Interviewer: The surface in question is a patch of several helices and one loop on a hemerythrin family protein from Aliamphritea. It mixes small and greasy side chains with tyrosines, histidines and acidic residues. An antibody Fv covers it. All structures and outcomes discussed here are computed predictions; no assay stands behind them. Residues are numbered sequentially along each chain.

Target: MEKTSDLIWQDTQHQELFRLIDKIKEDGVEADIFVRLYDYAEHHFSLEEAYMRESGYPDIESHIAAHNKFRQELTNMVTQHHDYDEVLRESLATFLSEWLKRHIWGVDKQFEAYILSSDIK

Starting antibody, heavy then light chain: VH: EVQLVESGGGLVQPGGSLRLSCAASGFTLRYYFIHWVRQAPGKGLEWVARILPKFRITNYADSVKGRFTISADTSKNTAYLQMNSLRAEDTAVYYCARSLSPFGSGYFAYWGQGTLVTVSS VL: DIQMTQSPSSLSASVGDRVTITCRASQDIDSWLAWYQQKPGKAPKLLIYSAFILQSGVPSRFSGSGSGTDFTLTISSLQPEDFATYYCQQSFETPWTFGQGTKVEIK

This is the structural model for those sequences.
Amino acid sequence: MEKTSDLIWQDTQHQELFRLIDKIKEDGVEADIFVRLYDYAEHHFSLEEAYMRESGYPDIESHIAAHNKFRQELTNMVTQHHDYDEVLRESLATFLSEWLKRHIWGVDKQFEAYILSSDIK
Amino acid sequence: EVQLVESGGGLVQPGGSLRLSCAASGFTLRYYFIHWVRQAPGKGLEWVARILPKFRITNYADSVKGRFTISADTSKNTAYLQMNSLRAEDTAVYYCARSLSPFGSGYFAYWGQGTLVTVSS
Amino acid sequence: DIQMTQSPSSLSASVGDRVTITCRASQDIDSWLAWYQQKPGKAPKLLIYSAFILQSGVPSRFSGSGSGTDFTLTISSLQPEDFATYYCQQSFETPWTFGQGTKVEIK
Repeated sequence: MEKTSDLIWQDTQHQELFRLIDKIKEDGVEADIFVRLYDYAEHHFSLEEAYMRESGYPDIESHIAAHNKFRQELTNMVTQHHDYDEVLRESLATFLSEWLKRHIWGVDKQFEAYILSSDIK
Repeated sequence: EVQLVESGGGLVQPGGSLRLSCAASGFTLRYYFIHWVRQAPGKGLEWVARILPKFRITNYADSVKGRFTISADTSKNTAYLQMNSLRAEDTAVYYCARSLSPFGSGYFAYWGQGTLVTVSS
Repeated sequence: DIQMTQSPSSLSASVGDRVTITCRASQDIDSWLAWYQQKPGKAPKLLIYSAFILQSGVPSRFSGSGSGTDFTLTISSLQPEDFATYYCQQSFETPWTFGQGTKVEIK
């Protein structure tokens, strides 16, 4: 998959998130894959937010707001749907893929640029 | 306020059965993993089982698989641990714990007070 | 199953001391690690998750570090309420497993 960040840990986590999203689309995959994806997304967001605090990233609040919007929208989608069926799986895969692409090439790129400029010696 | 209250512990003979309850308040149990974690007297912590009621996901430690059954009654906001074929090594304080966030995470953010199970002749 | 090994098993320290506790995983667990504090007769309390992120309400004297297989919990200046047993726990894959614990005692 195409590289998403020059921050190795961030690119690695983005690649894993896309891999998990692709697994959600596969026939016969149980709800366990969604749980793994949700855990990994929370893990990714928590590490980004912690690094932003540590580095003094000035736009941290808008980045956290994007993460919270994701959490809210994802939670609403899952709680409003009674079963883990093909309709929910397709909806989740579409939402997650579109959101993650927008997030990576938007706010994550801004953070990456901040960190790389501060680490130049 | 998030609270978890365990009950149902007691003295039981080897080969016997016991059912533990974990009454939850301050959150909707359906959307969270509830875990059982036990601690033998003077010993460390051992994860036992988990349930996510929304997707009917359950997992068990190998030491209890086939003997213990975790379940939930979402109308009562309560999780249960049915323990069958009890052995002396099952003697422990049993805690229920909730994950940090809905749908995920193996991080145990909220714990009950524990209930003691003693398996002895 | 992933085995978690803590070091030391116990230590004695004085108020004001810097205390470090280490935890080693039997395989790479990235940063999927939590630290818990447990006092006698009480349930464990989550201190740190994702190896270094402080749980809400946890004092800043607690910190965590590490990734991969080697992790450290540090208490920068030990306080009287910090005498307890500390556990690490991997959250990388089921079954979730804990270290054997490190008891921090008053010297």

Interviewer: What holds the starting design in place?

Designer: In the model, H:Phe55 and H:Ile57 in CDR-H2 sit against target Ala31, and H:Phe103 in CDR-H3 rests on target Tyr38, Thr75 and Val78. H:Ser105 hydrogen-bonds through its backbone to target Asp39. On the light chain, L:Trp32 covers target Asp39, Tyr40 and His43, while L:Phe52 and L:Ile53 meet target Ala50. This is the first baseline.

Interviewer: The first candidate combines H:F55V, H:S101G, L:D30G and L:Y49W. How does it fare?

Designer: It underperforms the baseline by a wide margin in silico, and the prediction settles on no reliable pose. H:Phe55 had been packing on target Ala31, Phe34, Val78 and Tyr84; valine is smaller and probably fills less of that space. The other three positions had only slight contacts. The edits come together, so the blame can't be assigned. The baseline stays.

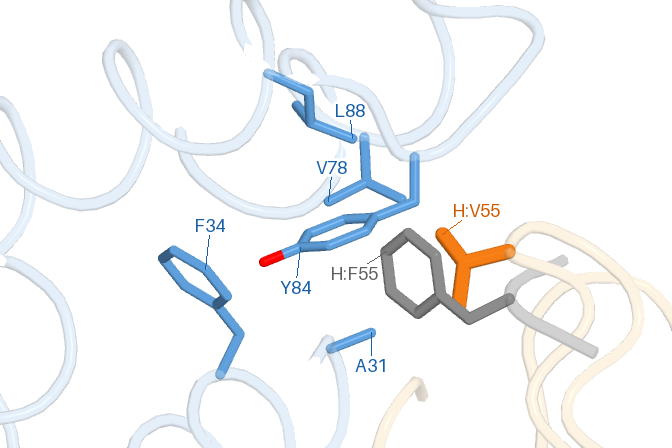
H:F55V near target Ala31, Phe34, Val78, Tyr84 and Leu88, with the old side chain gray, the new one orange and the target blue. Each close-up shows one of several predicted models, with close polar atoms joined by dashes; only those that persist from model to model count as bonds in the text.

Interviewer: Next is a single edit in CDR-L1, L:W32N.

Designer: This one also underperforms by a wide margin in silico, again without a dependable pose. The edit stands alone, so the result belongs to it. Tryptophan lies over target Asp39, Tyr40 and His43; asparagine is small and polar, and likely can't replace that broad aromatic contact. The baseline is unchanged.

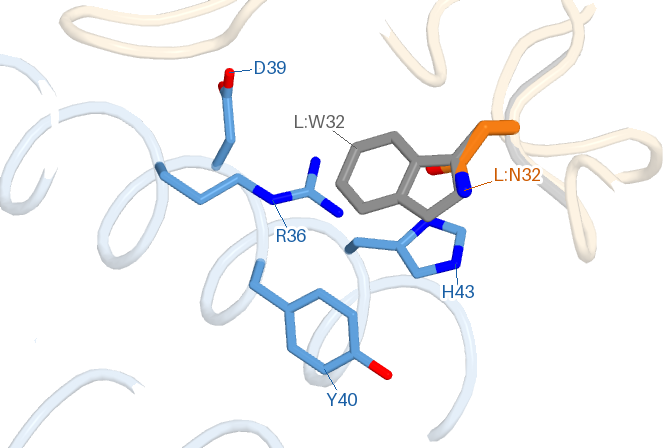
L:W32N, laid onto the earlier design's pose, near target Arg36, Asp39, Tyr40 and His43.

Interviewer: And H:Y31D, H:F55Y, L:S31K and L:S50L together?

Designer: The candidate falls far behind the baseline in silico, with no pose to trust. H:Tyr31, in CDR-H1, had packed on target Thr79, and H:Phe55 on its greasy pocket. Aspartate gives up an aromatic ring for a charge, which may hurt, but the set can't separate that from H:F55Y or the light-chain edits, whose original serines touched the target only lightly. Nothing carries forward.

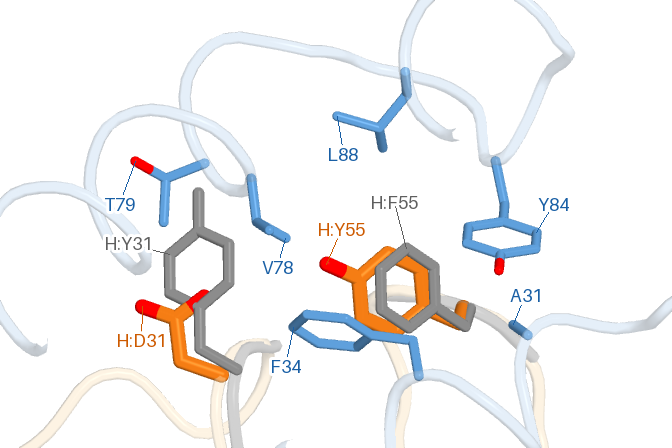
H:F55Y and H:Y31D, laid onto the earlier design's pose, near target Ala31, Phe34, Val78, Thr79, Tyr84 and Leu88.

Interviewer: The next candidate holds H:L52F in CDR-H2, with H:F103G, H:G104E and H:Y107T in CDR-H3.

Designer: It plainly underperforms in silico, and the antibody is modelled in a different pose. H:Phe103 loses its packing on target Phe34, Tyr38, Thr75 and Val78; the glycine only skims Ser91, Thr94, Phe95 and Glu98. H:Phe52 packs on target Leu88 and Ser91, while H:Thr107 makes no steady contact. H:Glu104 lies close to target Glu98, and two negative charges there are probably unfavorable. No edit can be singled out, and the baseline remains.

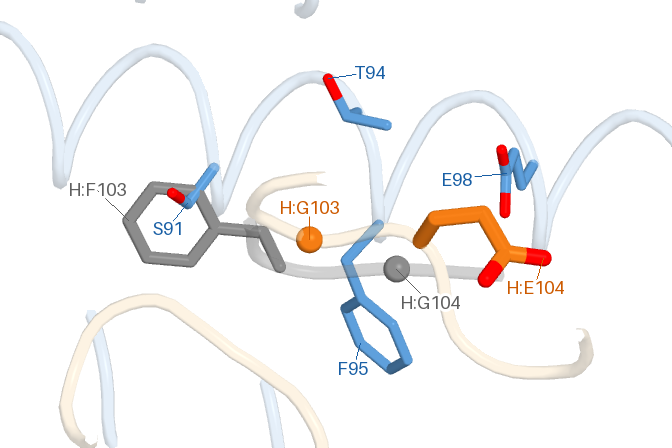
H:F103G and H:G104E near target Ser91, Thr94, Phe95 and Glu98, with the old binder laid onto the new pose.

Interviewer: Back to CDR-L1, with L:W32F alone.

Designer: The candidate outperforms the baseline in silico and replaces it. Phenylalanine keeps the packing on target Tyr40 and His43 but drops Asp39. Nearby, L:Asp30 gains a hydrogen bond to target Tyr40, which may help. The position evidently tolerates a smaller aromatic ring, though the contacts don't fully explain the gain.

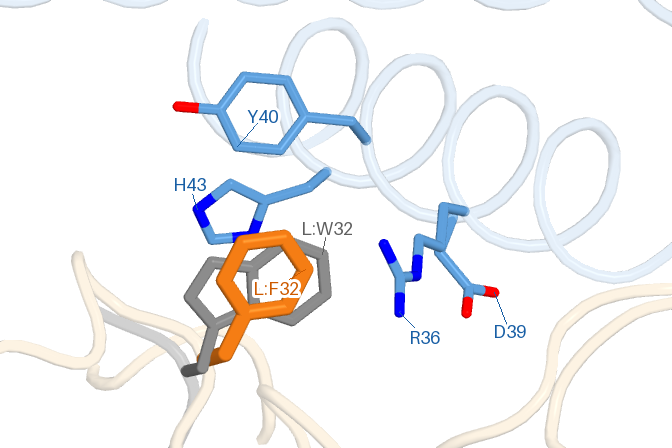
L:W32F near target Arg36, Asp39, Tyr40 and His43.

Interviewer: On that new baseline come H:F103I, H:S105Y, L:S31Q and L:F32Q.

Designer: They underperform by a wide margin in silico, and the pose is lost. In the baseline, H:Ser105 bonds to target Asp39 through both backbone and side chain, H:Phe103 packs on Phe34, Tyr38, Val78 and Thr79, and L:Phe32 covers Tyr40 and His43. Glutamine has no aromatic ring, so L:F32Q is a plausible contributor, but the edits are not tested apart. The baseline holds.

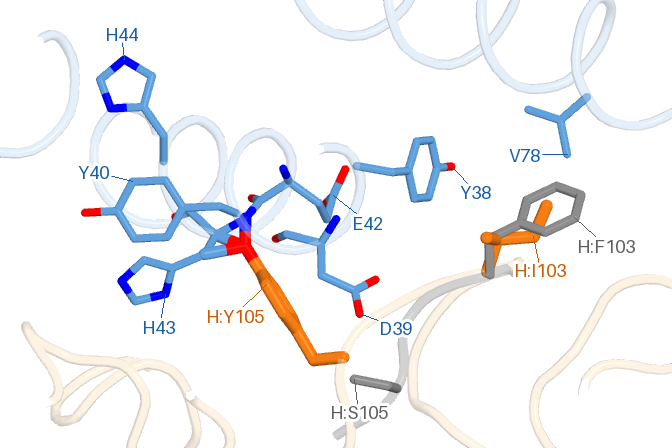
H:F103I and H:S105Y near target Tyr38, Asp39, Tyr40, Glu42, His43, His44 and Val78.

Interviewer: Then H:K54F, a single edit in CDR-H2.

Designer: It outperforms the baseline in silico and becomes the new one. Lysine packs on target Val78 and hydrogen-bonds to the backbone of His81 and His82. Phenylalanine gives up those bonds but packs on Val78, Asp83, Tyr84 and Leu88. H:Arg30 also gains a hydrogen bond to the backbone of target His82 and a salt bridge with Asp83. A large hydrophobic ring probably suits this partly greasy spot better than a charged chain.

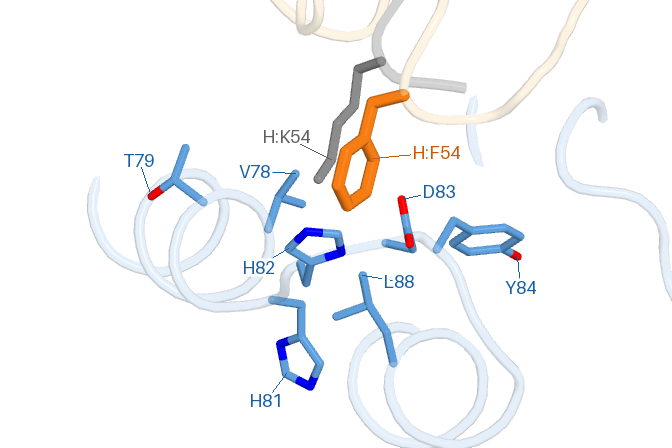
H:K54F near target Val78, Thr79, His81, His82, Asp83, Tyr84 and Leu88.

Interviewer: What of H:Y31H, H:I57A, L:D30S and L:F32M?

Designer: That candidate underperforms by a wide margin in silico, and its pose shifts. H:His31 keeps target Val78 and Thr79 and adds a hydrogen bond to the backbone of His81, so it shows no obvious loss. H:Ala57 retains Val35 but not Ala31 or Asp32, as expected of a shorter side chain. L:Ser30 loses the hydrogen bonds to Gln13 and His43, and L:Met32 no longer packs on Tyr40. Which change matters most is unresolved. The baseline stands.

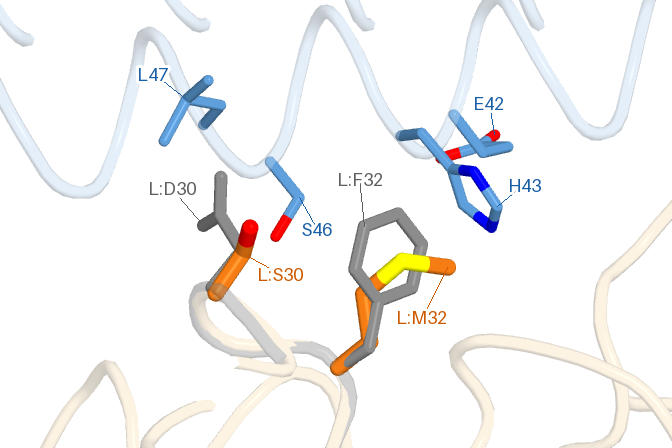
L:F32M and L:D30S near target Glu42, His43, Ser46 and Leu47, with the old binder laid onto the new pose.

Interviewer: The following set is H:P102I, H:F103I, L:F32W and L:S50T.

Designer: It outperforms in silico, so all four edits carry forward. L:Trp32 is back, again covering target Asp39 along with Tyr40 and His43. H:Ile103 keeps Tyr38 but loses Thr75 and Val78, which H:Ile102 now touches lightly. L:Thr50 behaves much like the serine. H:Arg30 trades its salt bridge with Asp83 for a hydrogen bond to His82, and H:Tyr31 gains one to the backbone of His81. The contacts are a mix of gains and losses, and no single edit earns the credit.

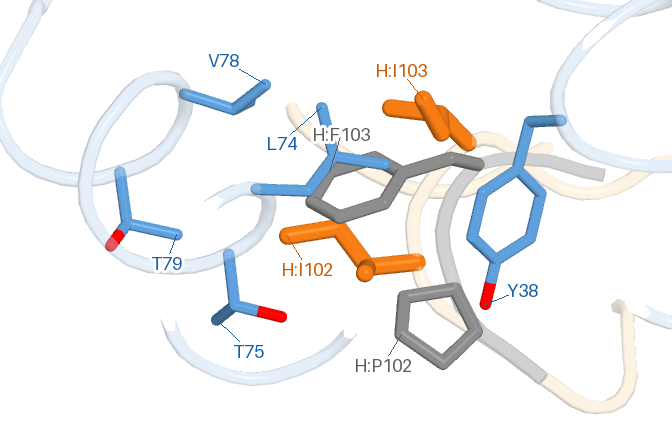
H:F103I and H:P102I near target Tyr38, Leu74, Thr75, Val78 and Thr79.

Interviewer: Against that baseline, H:L52F, H:S101T, H:S105G and L:D30T?

Designer: The candidate underperforms in silico, clearly though not drastically. H:Gly105 keeps the backbone hydrogen bond to target Asp39 but, having no side chain to offer, loses the second one. That loss may contribute. H:Phe52 gains packing on Val35, while H:Thr101 and L:Thr30 remain marginal. With four edits at once this is only a suspicion, and the baseline stays put.

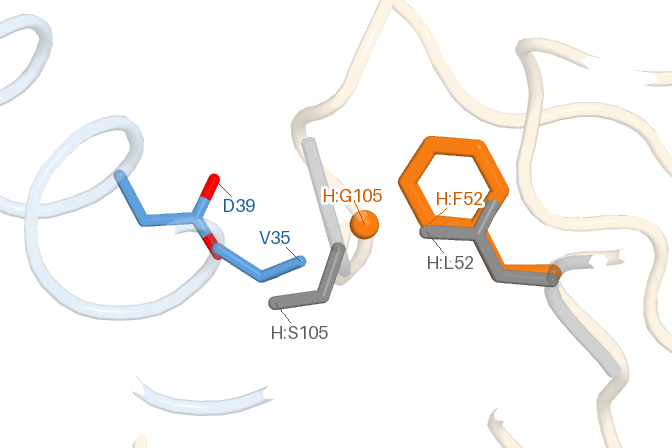
H:S105G and H:L52F near target Val35 and Asp39.

Interviewer: Now L:D30W by itself.

Designer: It is about level with the baseline in silico and isn't carried forward. The aspartate only grazes target His43 and Leu47, whereas tryptophan packs on Thr12, Gln13, Tyr40 and His43. Meanwhile L:Trp32 loses its packing on Asp39. The new contacts may be offset by that loss.

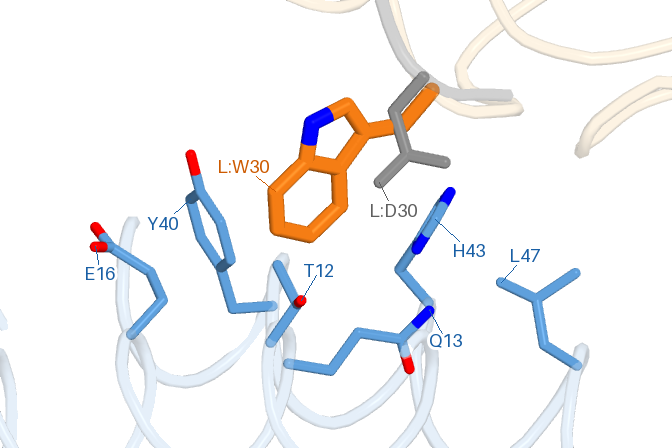
L:D30W near target Thr12, Gln13, Glu16, Tyr40, His43 and Leu47.

Interviewer: And H:S101N, also alone, in CDR-H3?

Designer: No real difference in silico, so the baseline is kept. Serine sits at the edge of target Tyr38, and asparagine packs on it more fully. Both are small and polar, which fits a neutral result.

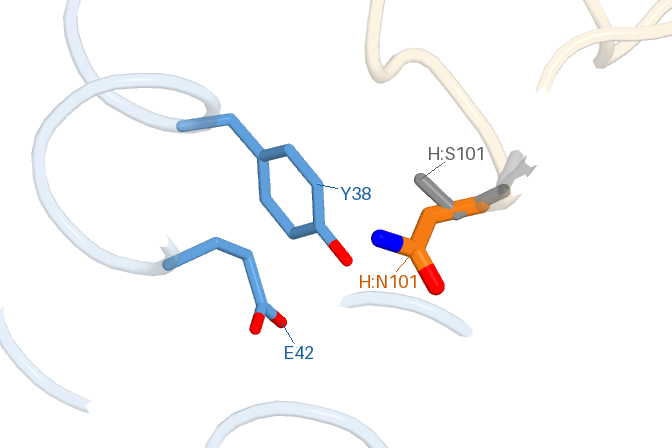
H:S101N near target Tyr38 and Glu42.

Interviewer: Next, H:R30K, H:F54L, H:S101D and L:W32Y.

Designer: Together they underperform by a wide margin in silico. H:Leu54 keeps target Asp83 and Tyr84 but loses Val78, His81, His82 and Leu88. H:Lys30 still bonds to the backbone of His82 and forms a salt bridge with Asp83, yet no longer packs on His82. H:Asp101 brings a negative charge near Glu42, and L:Tyr32 touches only His43. The shrunken contacts at H:54 and L:32 are likely factors, but the shares are unknown. The baseline survives.

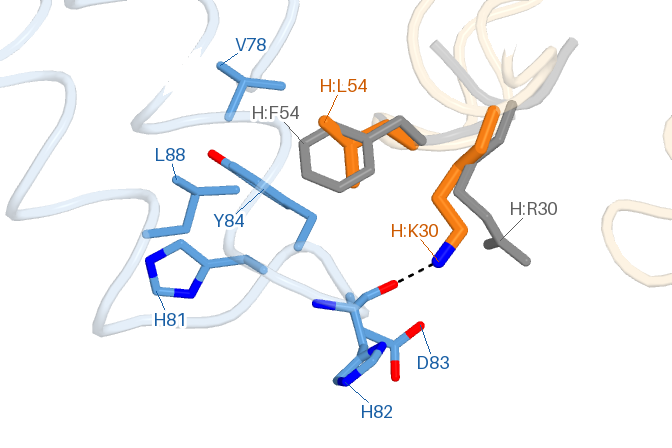
H:F54L and H:R30K near target Val78, His81, His82, Asp83, Tyr84 and Leu88.

Interviewer: And H:F55Y, H:I57V, L:T50I and L:F52I?

Designer: This candidate, too, underperforms by a wide margin in silico. H:Tyr55 keeps target Ala31, Val35 and Tyr84 but loses Leu92. H:Val57 merely grazes Ala31 and Asp32, and L:Ile52 holds Leu47 without Ala50. L:Ile50 actually gains packing on His43 and Leu47. Smaller side chains at H:57 and L:52 probably cover less surface, though the contact losses look modest beside the size of the drop. The baseline is retained.

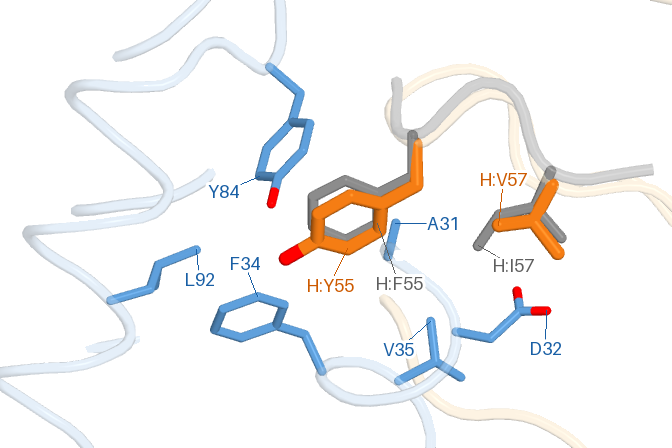
H:F55Y and H:I57V near target Ala31, Asp32, Phe34, Val35, Tyr84 and Leu92.

Interviewer: Which design ends up best?

Designer: The one that brings in H:P102I, H:F103I, L:F32W and L:S50T on top of H:K54F. It ranks far above the starting design in silico, and its modelled interface is confident. L:32 is tryptophan again, as at the start.

Final antibody, heavy then light chain: VH: EVQLVESGGGLVQPGGSLRLSCAASGFTLRYYFIHWVRQAPGKGLEWVARILPFFRITNYADSVKGRFTISADTSKNTAYLQMNSLRAEDTAVYYCARSLSIIGSGYFAYWGQGTLVTVSS VL: DIQMTQSPSSLSASVGDRVTITCRASQDIDSWLAWYQQKPGKAPKLLIYTAFILQSGVPSRFSGSGSGTDFTLTISSLQPEDFATYYCQQSFETPWTFGQGTKVEIK

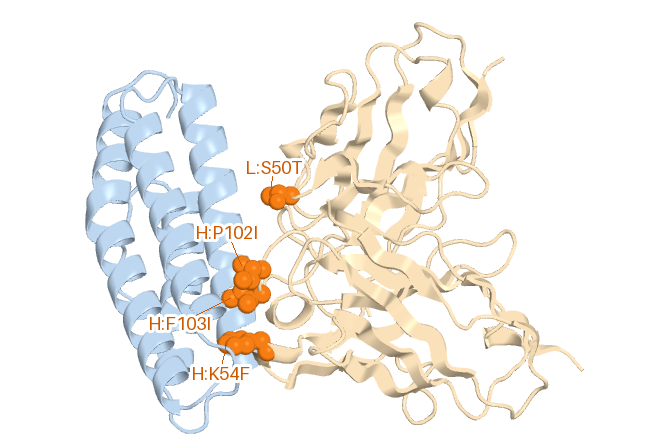
The whole final complex, with the target pale blue, the binder pale orange and the side chains that differ from the start shown as orange spheres.

Interviewer: So what does this target want from a binder?

Designer: The predictions favor an aromatic side chain at L:32, over target Tyr40 and His43. Asparagine fails there alone, and glutamine, methionine and tyrosine appear only in losing sets, so tryptophan or phenylalanine is the safer choice. At H:54 they favor phenylalanine against Val78, Tyr84 and Leu88; it beats lysine alone, while leucine sits in a losing set.

H:Phe55 is worth keeping on the greasy patch around Ala31 and Val35, since valine and tyrosine occur only in losing combinations. The same caution covers H:Ile57 and L:Phe52. H:Ser105 is best left to bond with Asp39, and H:Arg30 and H:Tyr31 to serve the loop at His81 and His82. H:103 is less settled: isoleucine appears in both a losing and a winning set, glycine only in a losing one.

H:101 and L:30 look permissive, as H:S101N and L:D30W change little. What to avoid is trimming the large hydrophobic contacts, and, more tentatively, placing negative charge near target Glu42 or Glu98.